Biochemist: The target is endoribonuclease YoeB, a bacterial toxin that cleaves messenger RNA, and the binder is a nanobody.

Target sequence: MPKKKILFYSSGFEDYTYWQTNDKTVLKKINKLIKSIMIDGANEGIGKPEKLLGNYTGCYSRRITHEHRLVYKIEDDSICILQCRFHYKR

Starting nanobody: EVQLVESGGGLVQPGGSLTLSCAASGFTFSSYIMAWYRQAPGKKRELVAFITTDGTPNYMKSVKGRFTISRDNAKNSVYLQMNSLRAEDTAVYYCAAYKILEDDGYWGQGTLVTVSS

Co-folded model of the target and the binder:
């Protein structure tokens, strides 16, 4: 089966590489969440997936830590990462 | 052994242009996201631009419209065309390589760009 691609918004890639240089424990958690999205789908799996509303309609979040969320959406064959640092604004 | 070697840095006047190159070896280049970072004196290293494995470029707001990132998988190289350079673009520019879901990335040694009249 073809695997979904992982794509980043600029903000998502900036956050991802921030963790790679600043806290690899957080990066490892983010990687587990992304793998769960690939395996379980957008709204199932670890990290308390939540379908977002309002300005974030079409996006989902998963909990990285108390302060940090992984925000993503699914487009065609891709998991698009919007951010993975801080909490999104509602 | 993984190597990323930047070149093309130098002294240029405001409004000028430079092309940076980064030659990669020691890994499957086409499988990596390639990125340019910069670090100005006394500042933290910051992302400038990145280009995905399928060639889609992405830019930070400070350089969008002035810089162009590109890659040539046949030459294992990534480029940064810098136009309309400003004094605030003065920095050491680093090439980096990332494979998503991997814990580590690779970094070059950097090439100095000085924008000064």
């Amino acid at each position: 089966m073809p695997k979904k691609k992982i794509l980043f918004y600029s903000s998502g890639f900036e956050d991802y590489t921030y963790w790679q240089t600043n806290d690899k424990t957080v990066l490892k958690k983010i990687n587990k969440l992304i793998k769960s999205i690939m395996i379980d789908g957008a709204n199932e799996g670890i990290g308390k997936p939540e379908k977002l509303l309002g300005n974030y309609t079409g996006c989902y979040s998963r909990r990285i830590t108390h302060e940090h969320r992984l925000v993503y959406k699914i487009e065609d064959d891709s998991i698009c990462i919007l951010q993975c640092r801080f909490h999104y604004k509602r | 052994e993984v190597q990323l070697v930047e070149s093309g840095g130098g002294l240029v006047q405001p409004g000028g242009s430079l092309t940076l190159s980064c030659a990669a070896s020691g890994f499957t280049f086409s499988s990596y996201i390639m990125a340019w970072y910069r670090q100005a004196p006394g500042k933290k290293r910051e992302l400038v631009a990145f280009i995905t494995t399928d060639g889609t470029p992405n830019y930070m707001k400070s350089v969008k419209g002035r810089f162009t990132i590109s890659r040539d998988n046949a030459k294992n190289s990534v480029y940064l065309q810098m136009n309309s350079l400003r004094a605030e673009d003065t920095a050491v520019y680093y090439c980096a390589a990332y494979k998503i879901l991997e814990d580590d990335g690779y970094w070059g040694q950097g090439t100095l760009v000085t924008v000064s009249s």

Where do they meet?

Structural biologist: On a mostly helical face of YoeB, including F13, T17, Q20, K24, K28 and I34, beside a strand carrying I6 and F8. Numbering is sequential along each chain, not by an antibody scheme. The structures are computed, so every effect on binding is a prediction rather than a measurement.

Biochemist: Is binding worse or better with the nanobody replacement I33Q?

Structural biologist: Worse, by prediction. In CDR1, I33 rests against target F13, and with glutamine the design has no reliable placement. A polar amide probably suits that aromatic ring poorly. The start remains the incumbent, the best design so far.

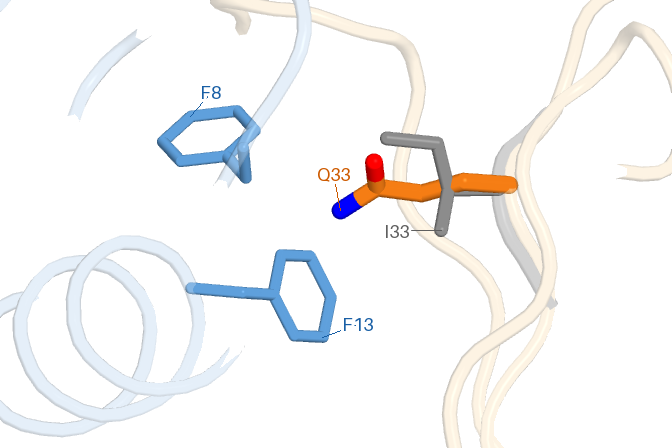
I33Q overlaid on the earlier pose near target F8 and F13, with the old side chain gray, the new orange and target residues blue. Dashes in these pictures mark polar contacts in a single prediction; the text follows the consensus of the predictions, so the two can differ.

Biochemist: Does D103E gain or lose affinity?

Structural biologist: It gains predicted affinity and becomes the incumbent. In CDR3, D103 touches target K28 and makes a backbone hydrogen bond to target Q20. Glutamate gives up that bond but adds a salt bridge to K28, plausibly through its longer reach. Binder Y59 also gains a backbone hydrogen bond to target S10.

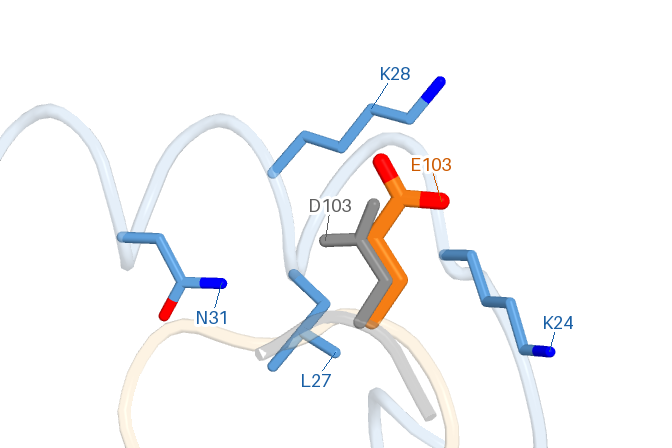
D103E beside target K24, L27, K28 and N31.

Biochemist: Would F50Y/I100L bind less well than that incumbent?

Structural biologist: Yes, far less well in the models. F50 in CDR2 lies against target F8, S10 and F13, and I100 in CDR3 against target I6 and F8. Both replacements look conservative, yet no dependable complex emerges, and I cannot separate their effects.

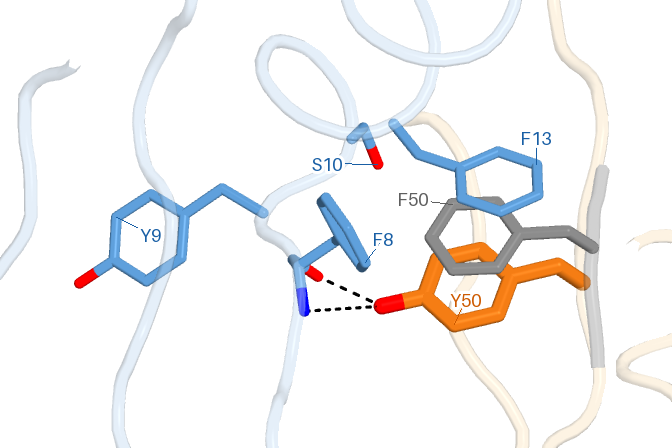
F50Y beside target F8, Y9, S10 and F13.

Biochemist: True or false: K99F/I100N would cost some binding.

Structural biologist: True, and the predicted loss is large. K99 in CDR3 only grazes target Q20, whereas I100 covers target I6 and F8. The new side chains cannot be placed with confidence. Asparagine may be too polar for that hydrophobic strand, though K99F could contribute.

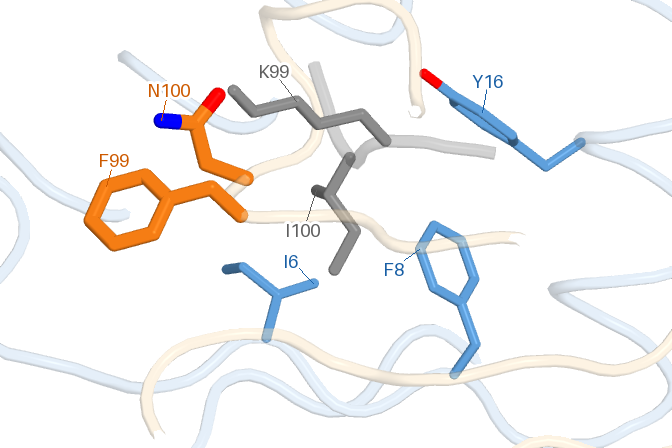
K99F/I100N with target I6, F8 and Y16.

Biochemist: Is binding better or worse with F50Y/Y59E?

Structural biologist: It is predicted to be worse. Y50 hydrogen-bonds to the backbone of target F8 and S10 and still touches S10 and F13, but stops packing against F8. E59, also in CDR2, loses the backbone bond to target S10, and binder A35 loses target F13. The new bonds apparently do not repay those losses.

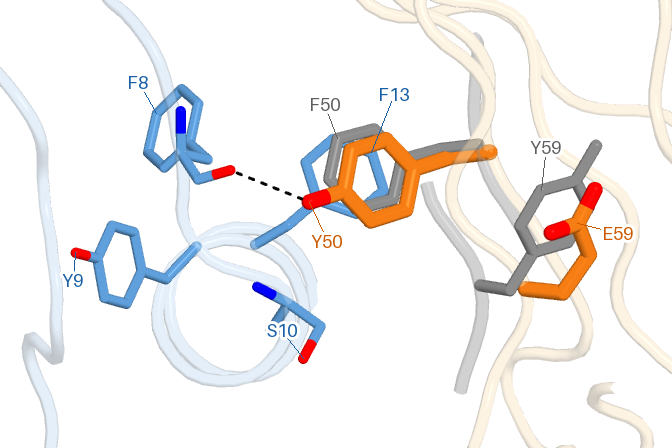
F50Y/Y59E with target F8, Y9, S10 and F13.

Biochemist: Explain whether E103Y/D104R gains or loses affinity.

Structural biologist: It loses modelled affinity. These CDR3 acids form salt bridges, E103 with target K28 and D104 with target K24. Both bridges disappear: Y103 makes a backbone hydrogen bond to target Q20, which R104 hardly reaches. Binder Y59 also loses its bond to target S10. Arginine near those lysines may be unfavorable, but its effect is not isolated.

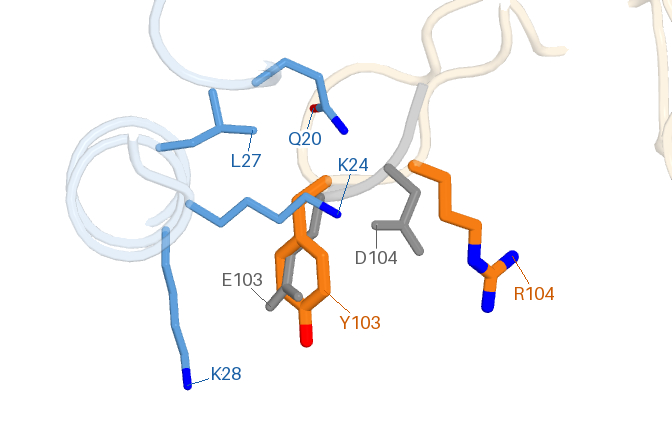
E103Y/D104R with target Q20, K24, L27 and K28.

Biochemist: Would A35L bind less well than the incumbent?

Structural biologist: Yes, the prediction is much weaker binding. A35 in CDR1 sets its methyl group against target F13, and the leucine design finds no convincing fit. I infer that there is little spare room there.

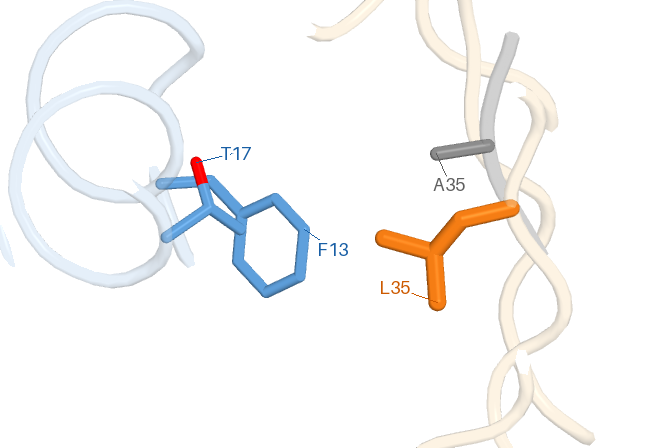
A35L beside target F13 and T17.

Biochemist: True or false: F50I would weaken binding.

Structural biologist: True, computed binding falls sharply. The F50 ring spans target F8, S10 and F13, while isoleucine leaves the docking uncertain. Hydrophobicity alone seems insufficient, and a flat ring probably matches the two target phenylalanines better than a branched chain.

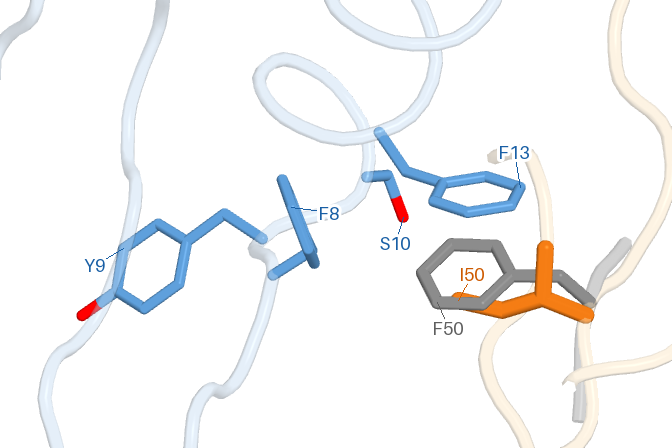
F50I beside target F8, Y9, S10 and F13.

Biochemist: Is binding worse or better with F50E/D104Y?

Structural biologist: Far worse, as modelled. This removes both the ring facing target F8 and F13 and the acid paired with target K24, and no trustworthy arrangement results. Burying a charge against aromatic residues is a likely cost, although either replacement could matter.

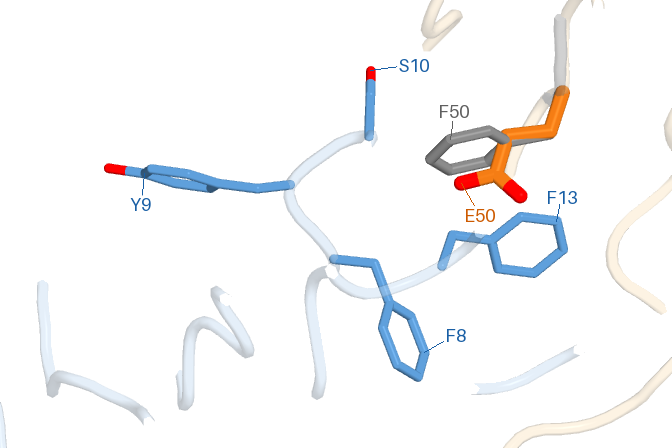
F50E overlaid on the earlier pose, with target F8, Y9, S10 and F13.

Biochemist: Does L101Q gain or lose affinity against the incumbent?

Structural biologist: It is expected to lose affinity. L101 in CDR3 nestles among target I6, N31, I34 and K35, with a backbone hydrogen bond to target Y16. Glutamine keeps only N31, touching it and bonding to its backbone. Elsewhere, binder I33 and Y37 gain packing against target F8 and T17 respectively, while binder Y59 loses target S10. This largely nonpolar patch appears to prefer leucine.

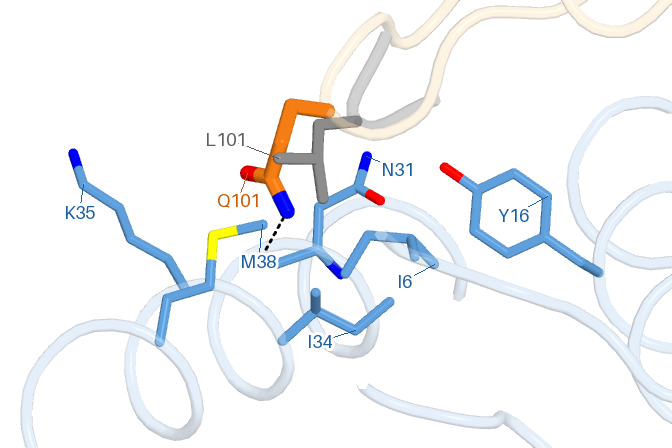
L101Q among target I6, Y16, N31, I34, K35 and M38.

Biochemist: Would N58L/L101D bind less well?

Structural biologist: Yes, far less well by prediction. N58 in CDR2 only brushes target F8 and S10, whereas L101 fills the patch around target I6 and I34. The design has no reliable binding position. A charge at 101 probably suits that patch badly, consistent with the glutamine result, but N58L may share the blame.

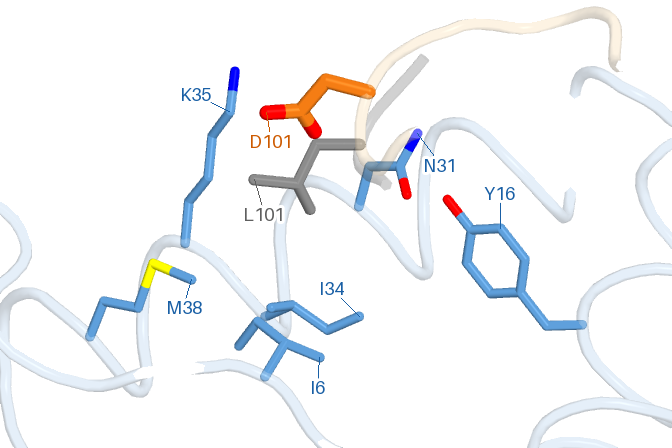
L101D among target I6, Y16, N31, I34, K35 and M38.

Biochemist: True or false: I33R/Y98Q would cost binding.

Structural biologist: True, a great deal in the models. I33 and the CDR3 residue Y98 both contact target F13, and Y98 extends to target T17 and Q20. The new contacts are uncertain, but exchanging both for polar side chains plausibly strips F13 of its nonpolar cover.

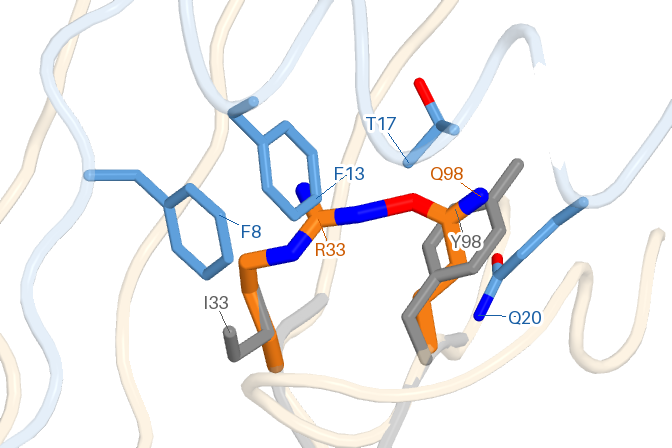
I33R/Y98Q overlaid on the earlier pose, with target F8, F13, T17 and Q20.

Biochemist: Is binding better or worse with Y98P/E103D?

Structural biologist: Predicted binding is much worse. The ring lying along target F13, T17 and Q20 goes, the acid paired with target K28 shortens, and the complex cannot be modelled confidently. Aspartate is already the poorer of the two acids at 103, and proline may additionally distort the base of CDR3.

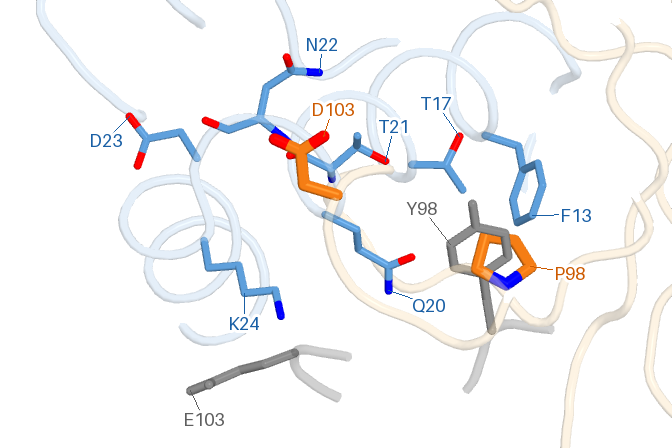
Y98P/E103D overlaid on the earlier pose, with target residues including F13, T17, Q20 and K24.

Biochemist: Explain whether I33V/E103Q gains or loses affinity.

Structural biologist: It gains computed affinity, so both replacements pass into the incumbent. V33 keeps the contact with target F13. Q103 still touches target K28, trading the salt bridge for a backbone hydrogen bond to target Q20. Binder I100 gains target Y16, while binder D104 loses its bridge to target K24. Those bridges thus seem dispensable here, though neither replacement can take the credit alone.

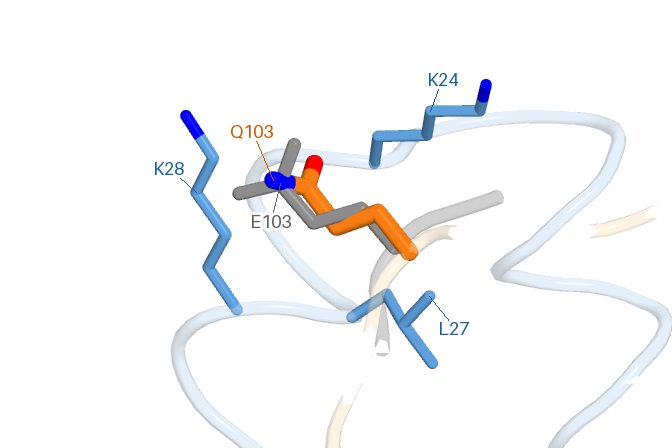
E103Q beside target K24, L27 and K28.

Biochemist: Would D54L bind less well than this new incumbent?

Structural biologist: Yes, less well by prediction. In the incumbent, D54 in CDR2 forms a salt bridge with K5 on the target strand. Leucine still touches the lysine but cannot complement its charge, which suggests that this particular pairing is useful.

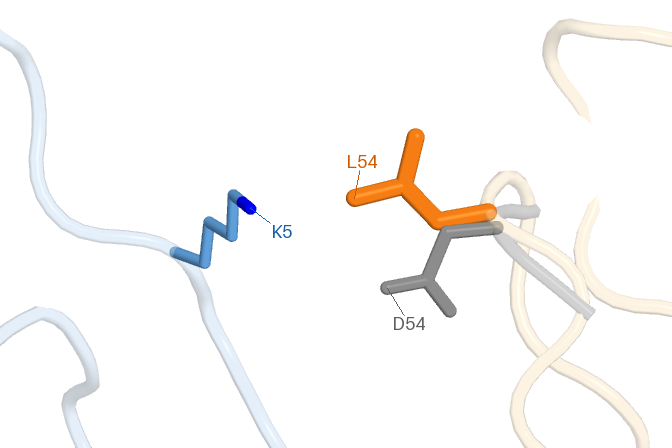
D54L beside target K5.

Biochemist: True or false: V33Y would cost some binding.

Structural biologist: False; it gains predicted binding and becomes the incumbent. Valine reaches only target F13, whereas tyrosine lies against both F8 and F13. Other contacts shift: binder L101 exchanges target K35 for M38, binder F50 loses target S10, and binder I100 loses target I6. A broad ring probably covers the aromatic pair better than valine does, and offers nonpolar surface that glutamine lacks.

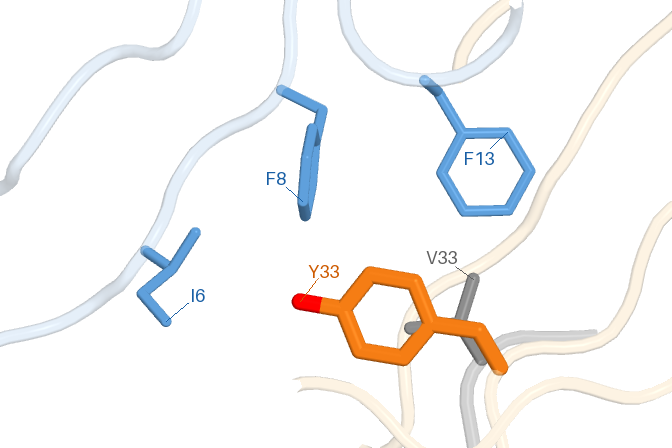
V33Y beside target I6, F8 and F13.

Biochemist: Is binding worse or better with Y98I/Q103D?

Structural biologist: Worse, in the models. I98 keeps target F13 and T17 but swaps Q20 for Y16. D103 retains the backbone bond to target Q20 and adds packing and a salt bridge with target K28. Binder D104 gains a backbone bond to target Q20, binder W107 meets target T21, and binder L101 returns from target M38 to K35. With so much gained, the contacts do not explain the decline.

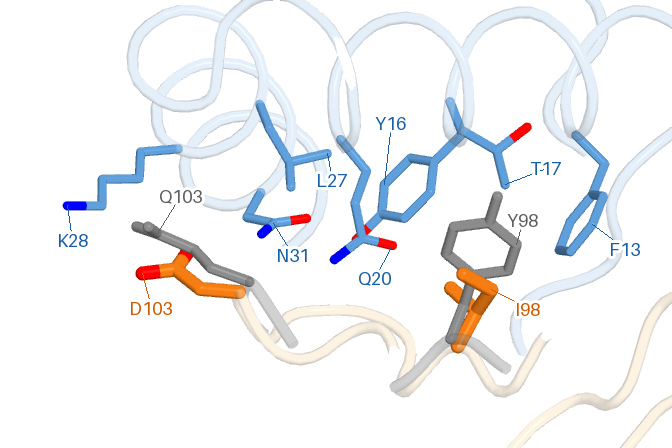
Y98I/Q103D with target residues including F13, Y16, T17, Q20 and K28.

Biochemist: Does A35I gain or lose affinity?

Structural biologist: It loses predicted affinity heavily. Isoleucine touches target F13 as alanine does, but binder Y98 loses F13 and binder Y33 loses target F8, while binder L101 shifts from target M38 to K35. Together with the leucine result, this suggests that bulk at 35 crowds its neighbors off the target.

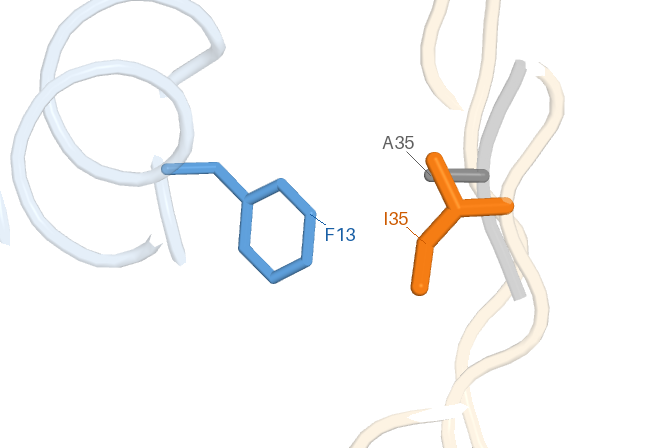
A35I beside target F13.

Biochemist: Which design is best overall?

Structural biologist: The one carrying I33Y/D103Q relative to the start, reached through D103E, I33V/E103Q and V33Y. It is predicted to bind far better than the starting nanobody, and its interface is modelled with confidence.

Its sequence: EVQLVESGGGLVQPGGSLTLSCAASGFTFSSYYMAWYRQAPGKKRELVAFITTDGTPNYMKSVKGRFTISRDNAKNSVYLQMNSLRAEDTAVYYCAAYKILEQDGYWGQGTLVTVSS

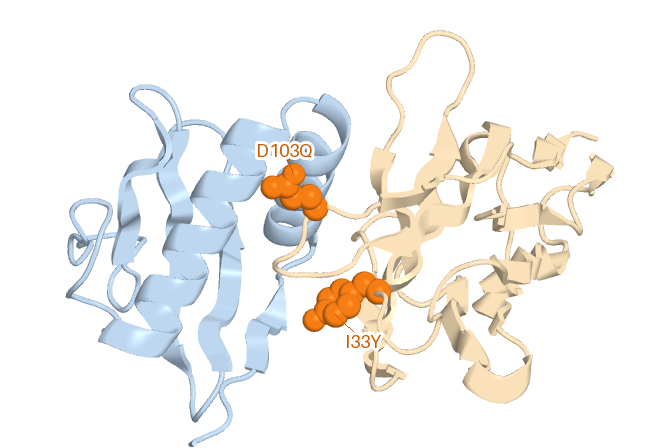
The whole final complex, with the target pale blue, the binder pale orange and the side chains changed by I33Y/D103Q as orange spheres.

Biochemist: What does this target want from a binder?

Structural biologist: The predictions favor close aromatic cover of target F8 and F13. Binder Y33 and F50 touch both rings, Y98 links F13 to target T17 and Q20, and a small alanine at 35 fits alongside. In CDR3 they favor hydrophobic side chains, with I100 against target F8 and Y16, and L101 among target I6, N31, I34 and M38. The evidence for positions 98 and 100 comes only from paired replacements.

Polar contacts surround that core: binder Y37 bonds to target T17, binder N58 and Y59 to target S10, and binder Q103 through a backbone bond to target Q20. The models favor an acid at 54 facing target K5, while 103 needs no charge. They disfavor bulk at 35, isoleucine in place of the ring at 50, and glutamine or charged side chains in the hydrophobic core.